# Designing a minibinder for a PAS domain-containing protein from Rhodospirillales

Target sequence: MADFKPHGTRLLSLPLEELKSADLISALDLWRSWCGDRVAPVWADVTLSAFPSKLLPMTTVVDVIDGGKDFKYRYWGSDLSRLFKREETGLLLSEHVVNQSGHIRFSQFWEVVVQIRPLVFMTIFERVEGVMAEKVNLRLPVVDEAGAVDKIISLSIMDRIGIQDFDDLSDHWQVEIAG

Starting binder sequence: MRRPQVVIEFDPDDPETAVAAEKERPLEIFREVVARNGDAATRARLEELLEAFFDYLDRYLEAAERQ

All structures and outcomes here are predicted by computation, and none has been checked by experiment.

## The binder's C-terminal end and N-terminal loop

Step 1. How would Y60M+Q67L change the binder's engagement with the target, relative to the template (the best design so far, initially the starting binder)?

Prediction: Engagement is essentially unchanged. In the binder's second helix, Tyr60 lies against target Ser101 and His103. The flexible, nonpolar Met60 keeps His103 and trades Ser101 for Val97. The binder's terminal residue only grazes the target, whether Gln67 or Leu67. Neither edit is kept.

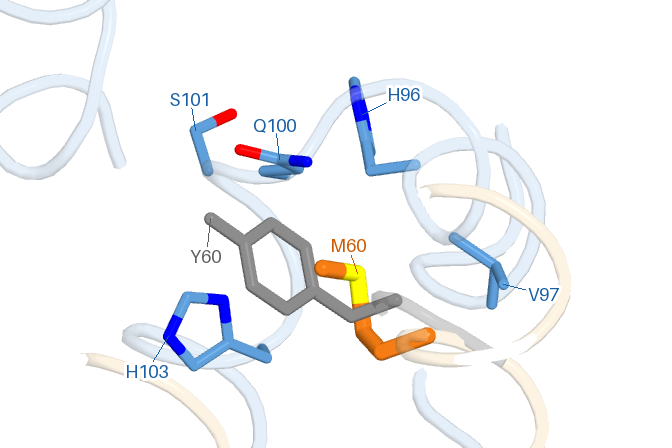
Y60M beside target His96, Val97, Gln100, Ser101 and His103, with the old side chain gray, the new one orange and the target's residues blue. Only one of the repeated predictions is pictured each time, with dashes for its possible hydrogen bonds; only those that persist from model to model count as bonds in the text.

Step 2. Does the R2Y variant enhance binding to the target?

Prediction: No, binding is about the same. Arg2, in the binder's opening loop, rests on target Pro15, whereas Tyr2 finds no lasting partner. That peripheral contact seems to contribute little. The template keeps Arg2.

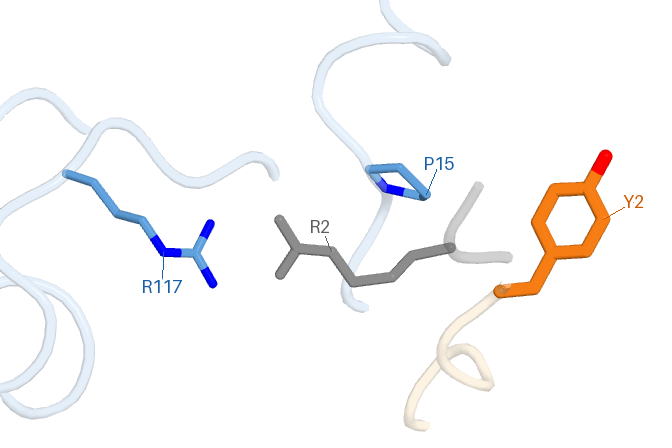
R2Y with target Pro15 and Arg117.

Step 3. Would A63L likely compromise the binder's hold on the target?

Prediction: Unlikely; the hold probably stays the same. Ala63, late in the binder's second helix, makes no consistent contact. The longer Leu63 reaches target Val97, but this nonpolar pairing brings no clear benefit and is not adopted.

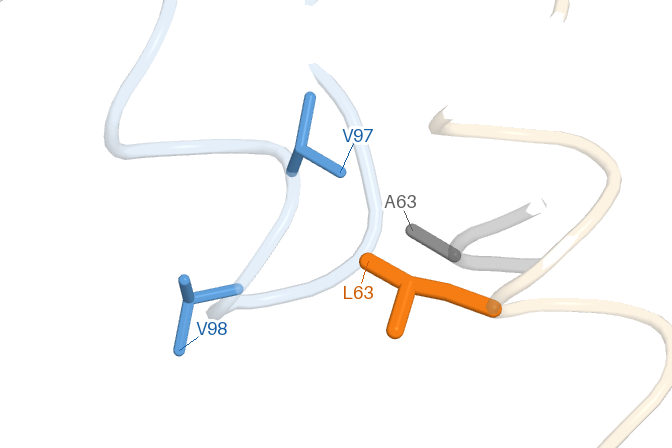
A63L with target Val97 and Val98.

## Around target Val114

Step 4. Does L46K reduce the binder's affinity for the target?

Prediction: Yes, it reduces it. Leu46, in the binder's second helix, sits against Val114 on a target helix. Lys46 keeps that contact and adds a hydrogen bond to the valine's backbone, while binder Leu57 loses touch with target His103. The new bond may not repay the cost of placing a charge beside a nonpolar surface. Leu46 stays.

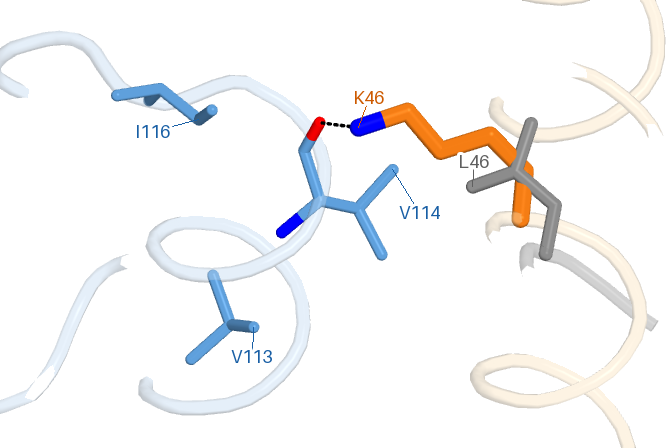
L46K with target Val113, Val114 and Ile116.

## The paired strands

Step 5. Can you tell whether V6H+V7E damages the interface?

Prediction: No, it likely benefits binding. Both positions lie in the binder's strand, which pairs with a target strand. Val6 touches target Leu12, while Val7 contacts target Leu11, Leu12 and Ser13 and forms a backbone hydrogen bond with Leu11.

After the edits, His6 bonds backbone to backbone with target Ser13. Glu7 gives up the Leu11 bond, still touches Leu12, and forms a salt bridge with target Arg10. Complementary charge and adjusted strand pairing could both help, and neither edit is tested alone. This variant becomes the template.

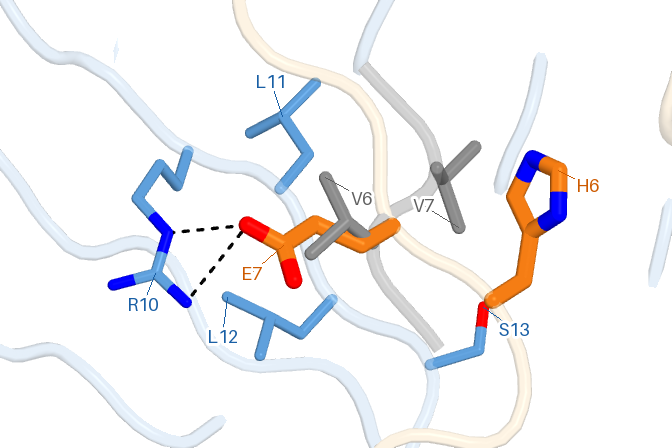
V6H+V7E with target Arg10, Leu11, Leu12 and Ser13.

## The second helix and flanking loops

Step 6. Is the L46Y+A52F variant a stronger or weaker binder than the template?

Prediction: Weaker. Both edits put rings on the binder's second helix. Tyr46 retains leucine's contact with target Val114, and Phe52 adds target Phe106 to alanine's contact with Lys69. Between them, however, binder Leu49 loses both its packing and its backbone hydrogen bond with target Trp110. The added bulk may unseat the helix, though either ring could be responsible. Both edits are dropped.

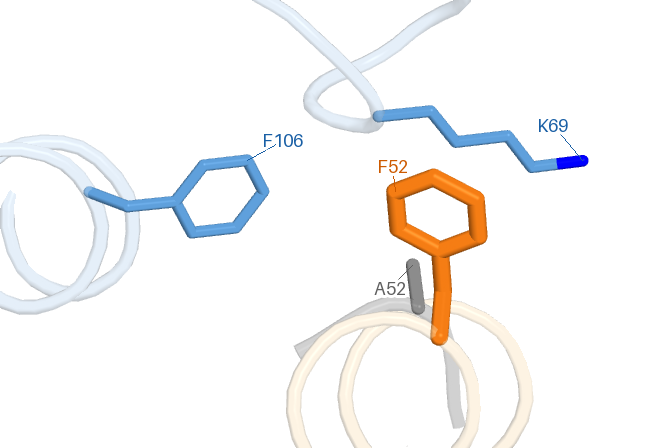
A52F with target Lys69 and Phe106.

Step 7. How would P4M+Y60K change engagement with the target?

Prediction: It weakens engagement. Pro4, just before the binder's strand, rests on target Leu12. Met4 loses that contact, and binder Gln5 loses its backbone bond to target Ser13. In this template binder Tyr60 touches target Gln100 and His103; Lys60 keeps His103, reaches Val97 and Ser101, and hydrogen-bonds to the Gln100 backbone. Losing the rigid proline may loosen the strand, but the lysine's charge could also be costly. The template is unchanged.

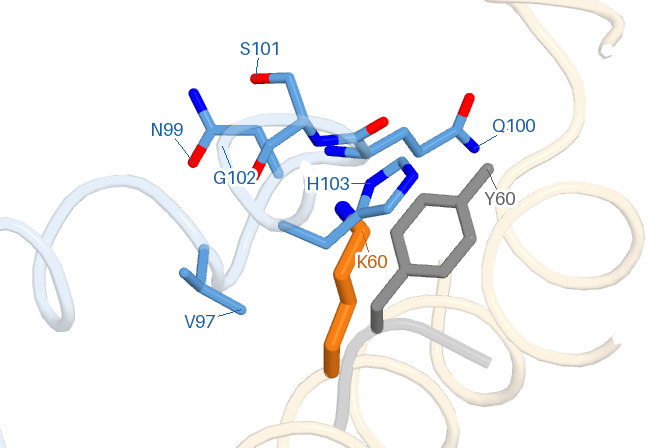
Y60K with target Val97, Asn99, Gln100, Ser101, Gly102 and His103.

## Around target Trp110 and His103

Step 8. Does the L49D variant enhance binding?

Prediction: No, it reduces binding sharply. Leu49, in the binder's second helix, nestles against target Gly68, Trp110 and Val114, with a backbone hydrogen bond to Trp110. With Asp49, the complex can no longer be modelled reliably, so its contacts are unknown. A short, charged side chain would plausibly be stripped of water here without replacing leucine's nonpolar packing. Leu49 stays.

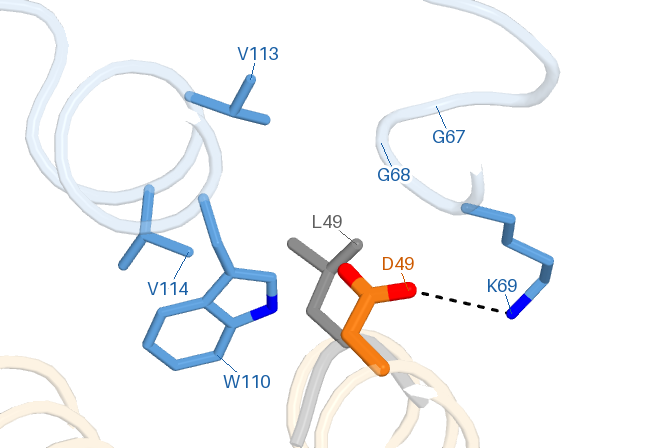
L49D with target Gly67, Gly68, Lys69, Trp110, Val113 and Val114.

Step 9. Would F53Y likely compromise the binder's hold?

Prediction: Unlikely; the hold remains much as it is. Phe53, a turn further along the binder's helix, lies on target Phe106, Ser107 and Trp110. Tyr53 preserves all of these and hydrogen-bonds to Ser107. The shared ring probably does the work, with the new bond merely replacing bonds to water. Phe53 is retained.

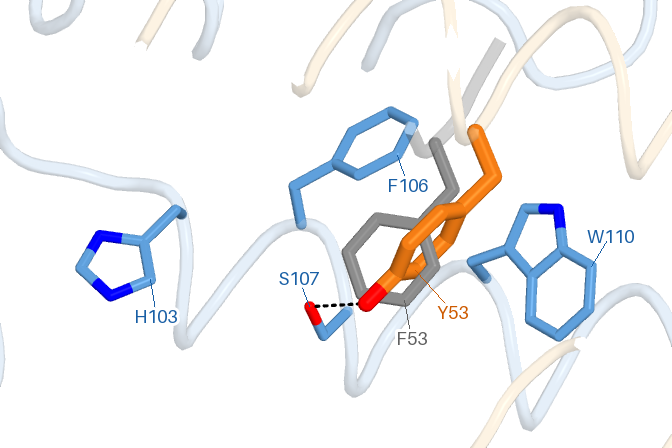
F53Y with target His103, Phe106, Ser107 and Trp110.

Step 10. Does E22M reduce affinity for the target?

Prediction: No, it raises it. Glu22, in the binder's first helix, leans on target His103 and hydrogen-bonds to both His103 and Ser107. Met22 keeps the packing without those bonds. Elsewhere, binder Arg45 gains a hydrogen bond to the backbone of target Gly67. Methionine may cover the histidine while avoiding the cost of partly burying a charge. E22M joins V6H+V7E in the template.

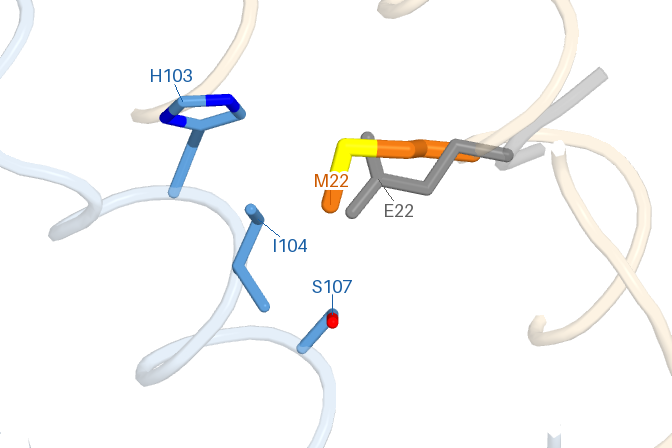
E22M with target His103, Ile104 and Ser107.

## The rim of the interface

Step 11. Can you tell whether D11E+A52S damages the interface?

Prediction: Yes, binding likely suffers. Asp11, in the loop after the binder's strand, only brushes target His7, while the longer Glu11 hydrogen-bonds to the backbone of target Gly8. On the second helix, Ser52 largely loses alanine's contact with target Lys69. Binder Phe10 also parts from target Ile104. Lost packing, or serine's lower preference for helices, might outweigh the new bond, but the two edits cannot be separated. Neither is kept.

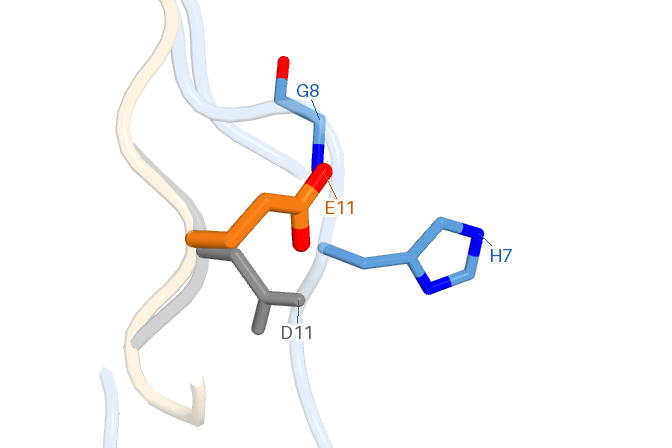
D11E with target His7 and Gly8.

Step 12. Is the Y60F variant stronger or weaker than the template?

Prediction: Neither, it is about on par. Binder Tyr60 and Phe60 both rest on target His103, suggesting that the hydroxyl is dispensable. Binder Phe10 loses contact with target Leu11 and Ile104 without an evident penalty, which cautions against blaming the Ile104 loss alone in step 11. Tyr60 stays.

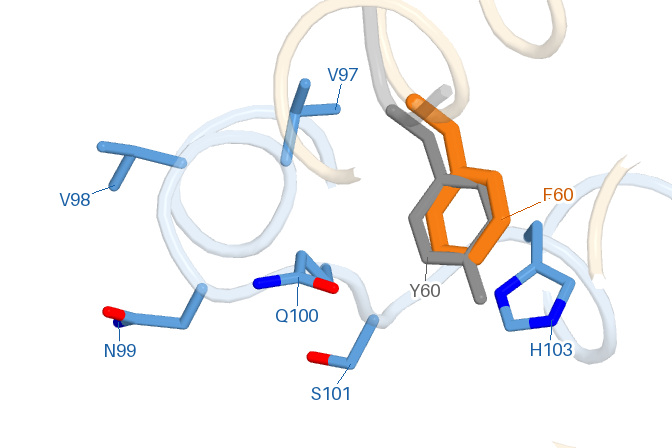
Y60F with target Val97, Val98, Asn99, Gln100, Ser101 and His103.

Step 13. How would Q67A change engagement with the target?

Prediction: It leaves engagement about where it is. Binder Gln67 has no stable partner in this template, and Ala67 just skims target Gln100. As in step 1, this chain end appears too loosely involved to matter much. The edit is set aside.

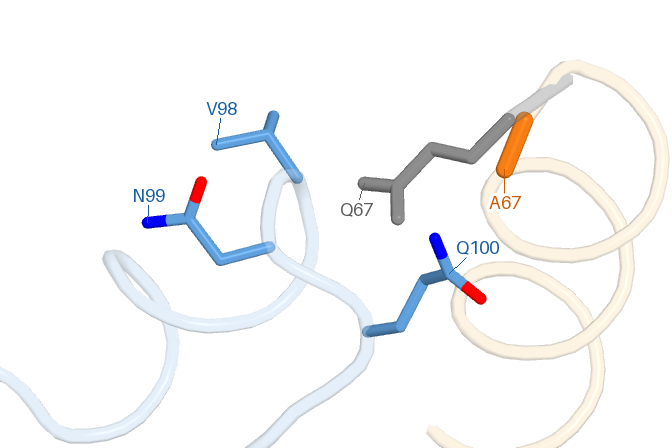
Q67A with target Val98, Asn99 and Gln100.

## The first helix and neighbouring strand

Step 14. Does the P26I variant enhance binding?

Prediction: No, binding is largely unaltered. Pro26, within the binder's first helix, contacts target Trp110, and so does the bulkier, branched Ile26. Binder Arg25 gains a hydrogen bond to target Ser13, while binder Asp13 loses its salt bridge with target Lys5. These changes may offset each other. The template keeps Pro26.

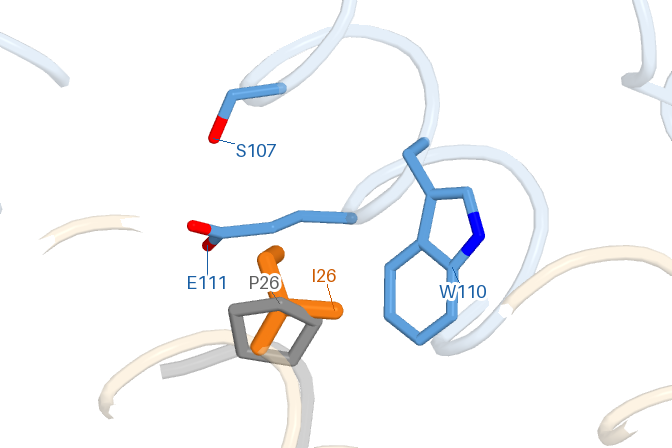
P26I with target Ser107, Trp110 and Glu111.

Step 15. Would E9I likely compromise the binder's hold?

Prediction: Unlikely; the hold barely changes. Glu9, in the binder's strand, lies against target Gly8 and Arg10, whereas Ile9 only brushes Gly8, Thr9 and Arg10. Binder Glu7 already pairs with that arginine, which may make this acidic neighbour dispensable. Glu9 is retained.

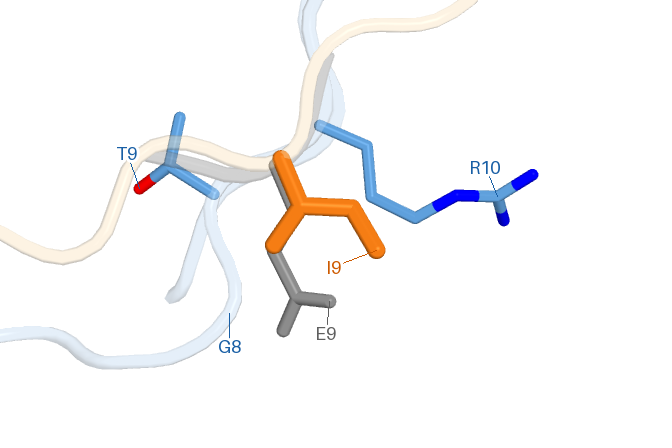
E9I with target Gly8, Thr9 and Arg10.

Step 16. Does P26A reduce affinity for the target?

Prediction: No, it raises it greatly. Binder Ala26 touches target Trp110 just as proline does, and further along the same helix binder Val33 now meets target Val114. Alanine favors helices and restores the backbone NH that proline lacks. Isoleucine also restores it without benefit, so removing proline is not enough. Alanine's small, unbranched side chain may let the helix settle better against the target, though the contacts alone do not explain so large a gain. P26A is kept.

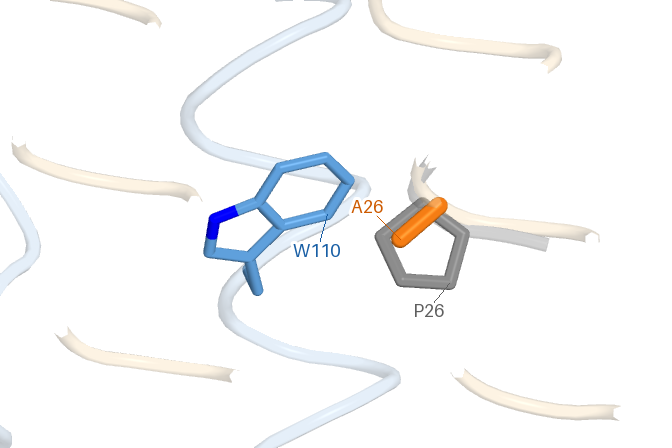
P26A with target Trp110.

## What this target wants from a binder

The best design carries V6H+V7E+E22M+P26A. It is predicted to bind far better than the starting binder, and its interface is modelled with confidence.

Final binder sequence: MRRPQHEIEFDPDDPETAVAAMKERALEIFREVVARNGDAATRARLEELLEAFFDYLDRYLEAAERQ

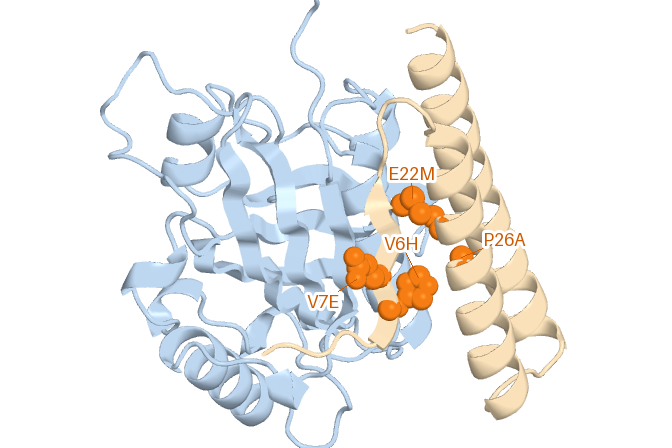
The whole final complex, with the target pale blue, the binder pale orange and side chains that differ from the start as orange spheres.

The predictions favor a binder strand paired through its backbone with target Thr9, Leu11 and Ser13. Binder His6 and Glu7 are favored as a pair, with the glutamate meeting target Arg10.

Against the target helix running from His103 to Val114, they favor mostly nonpolar binder side chains: methionine at 22, small alanine at 26, leucines at 46 and 49, and phenylalanine or tyrosine at 53. Binder Phe10, Ile29, Leu50 and Tyr56 also line this surface, but are never varied. Binder positions 2, 9, 60, 63 and 67 tolerate some substitutions without a predicted gain.

The predictions argue against lysine at binder position 46 and especially aspartate at 49. They also disfavor L46Y+A52F, P4M+Y60K and D11E+A52S as combinations. An extra hydrogen bond is no guarantee of tighter predicted binding here, and suiting each side chain's size and polarity to its surroundings appears to matter more.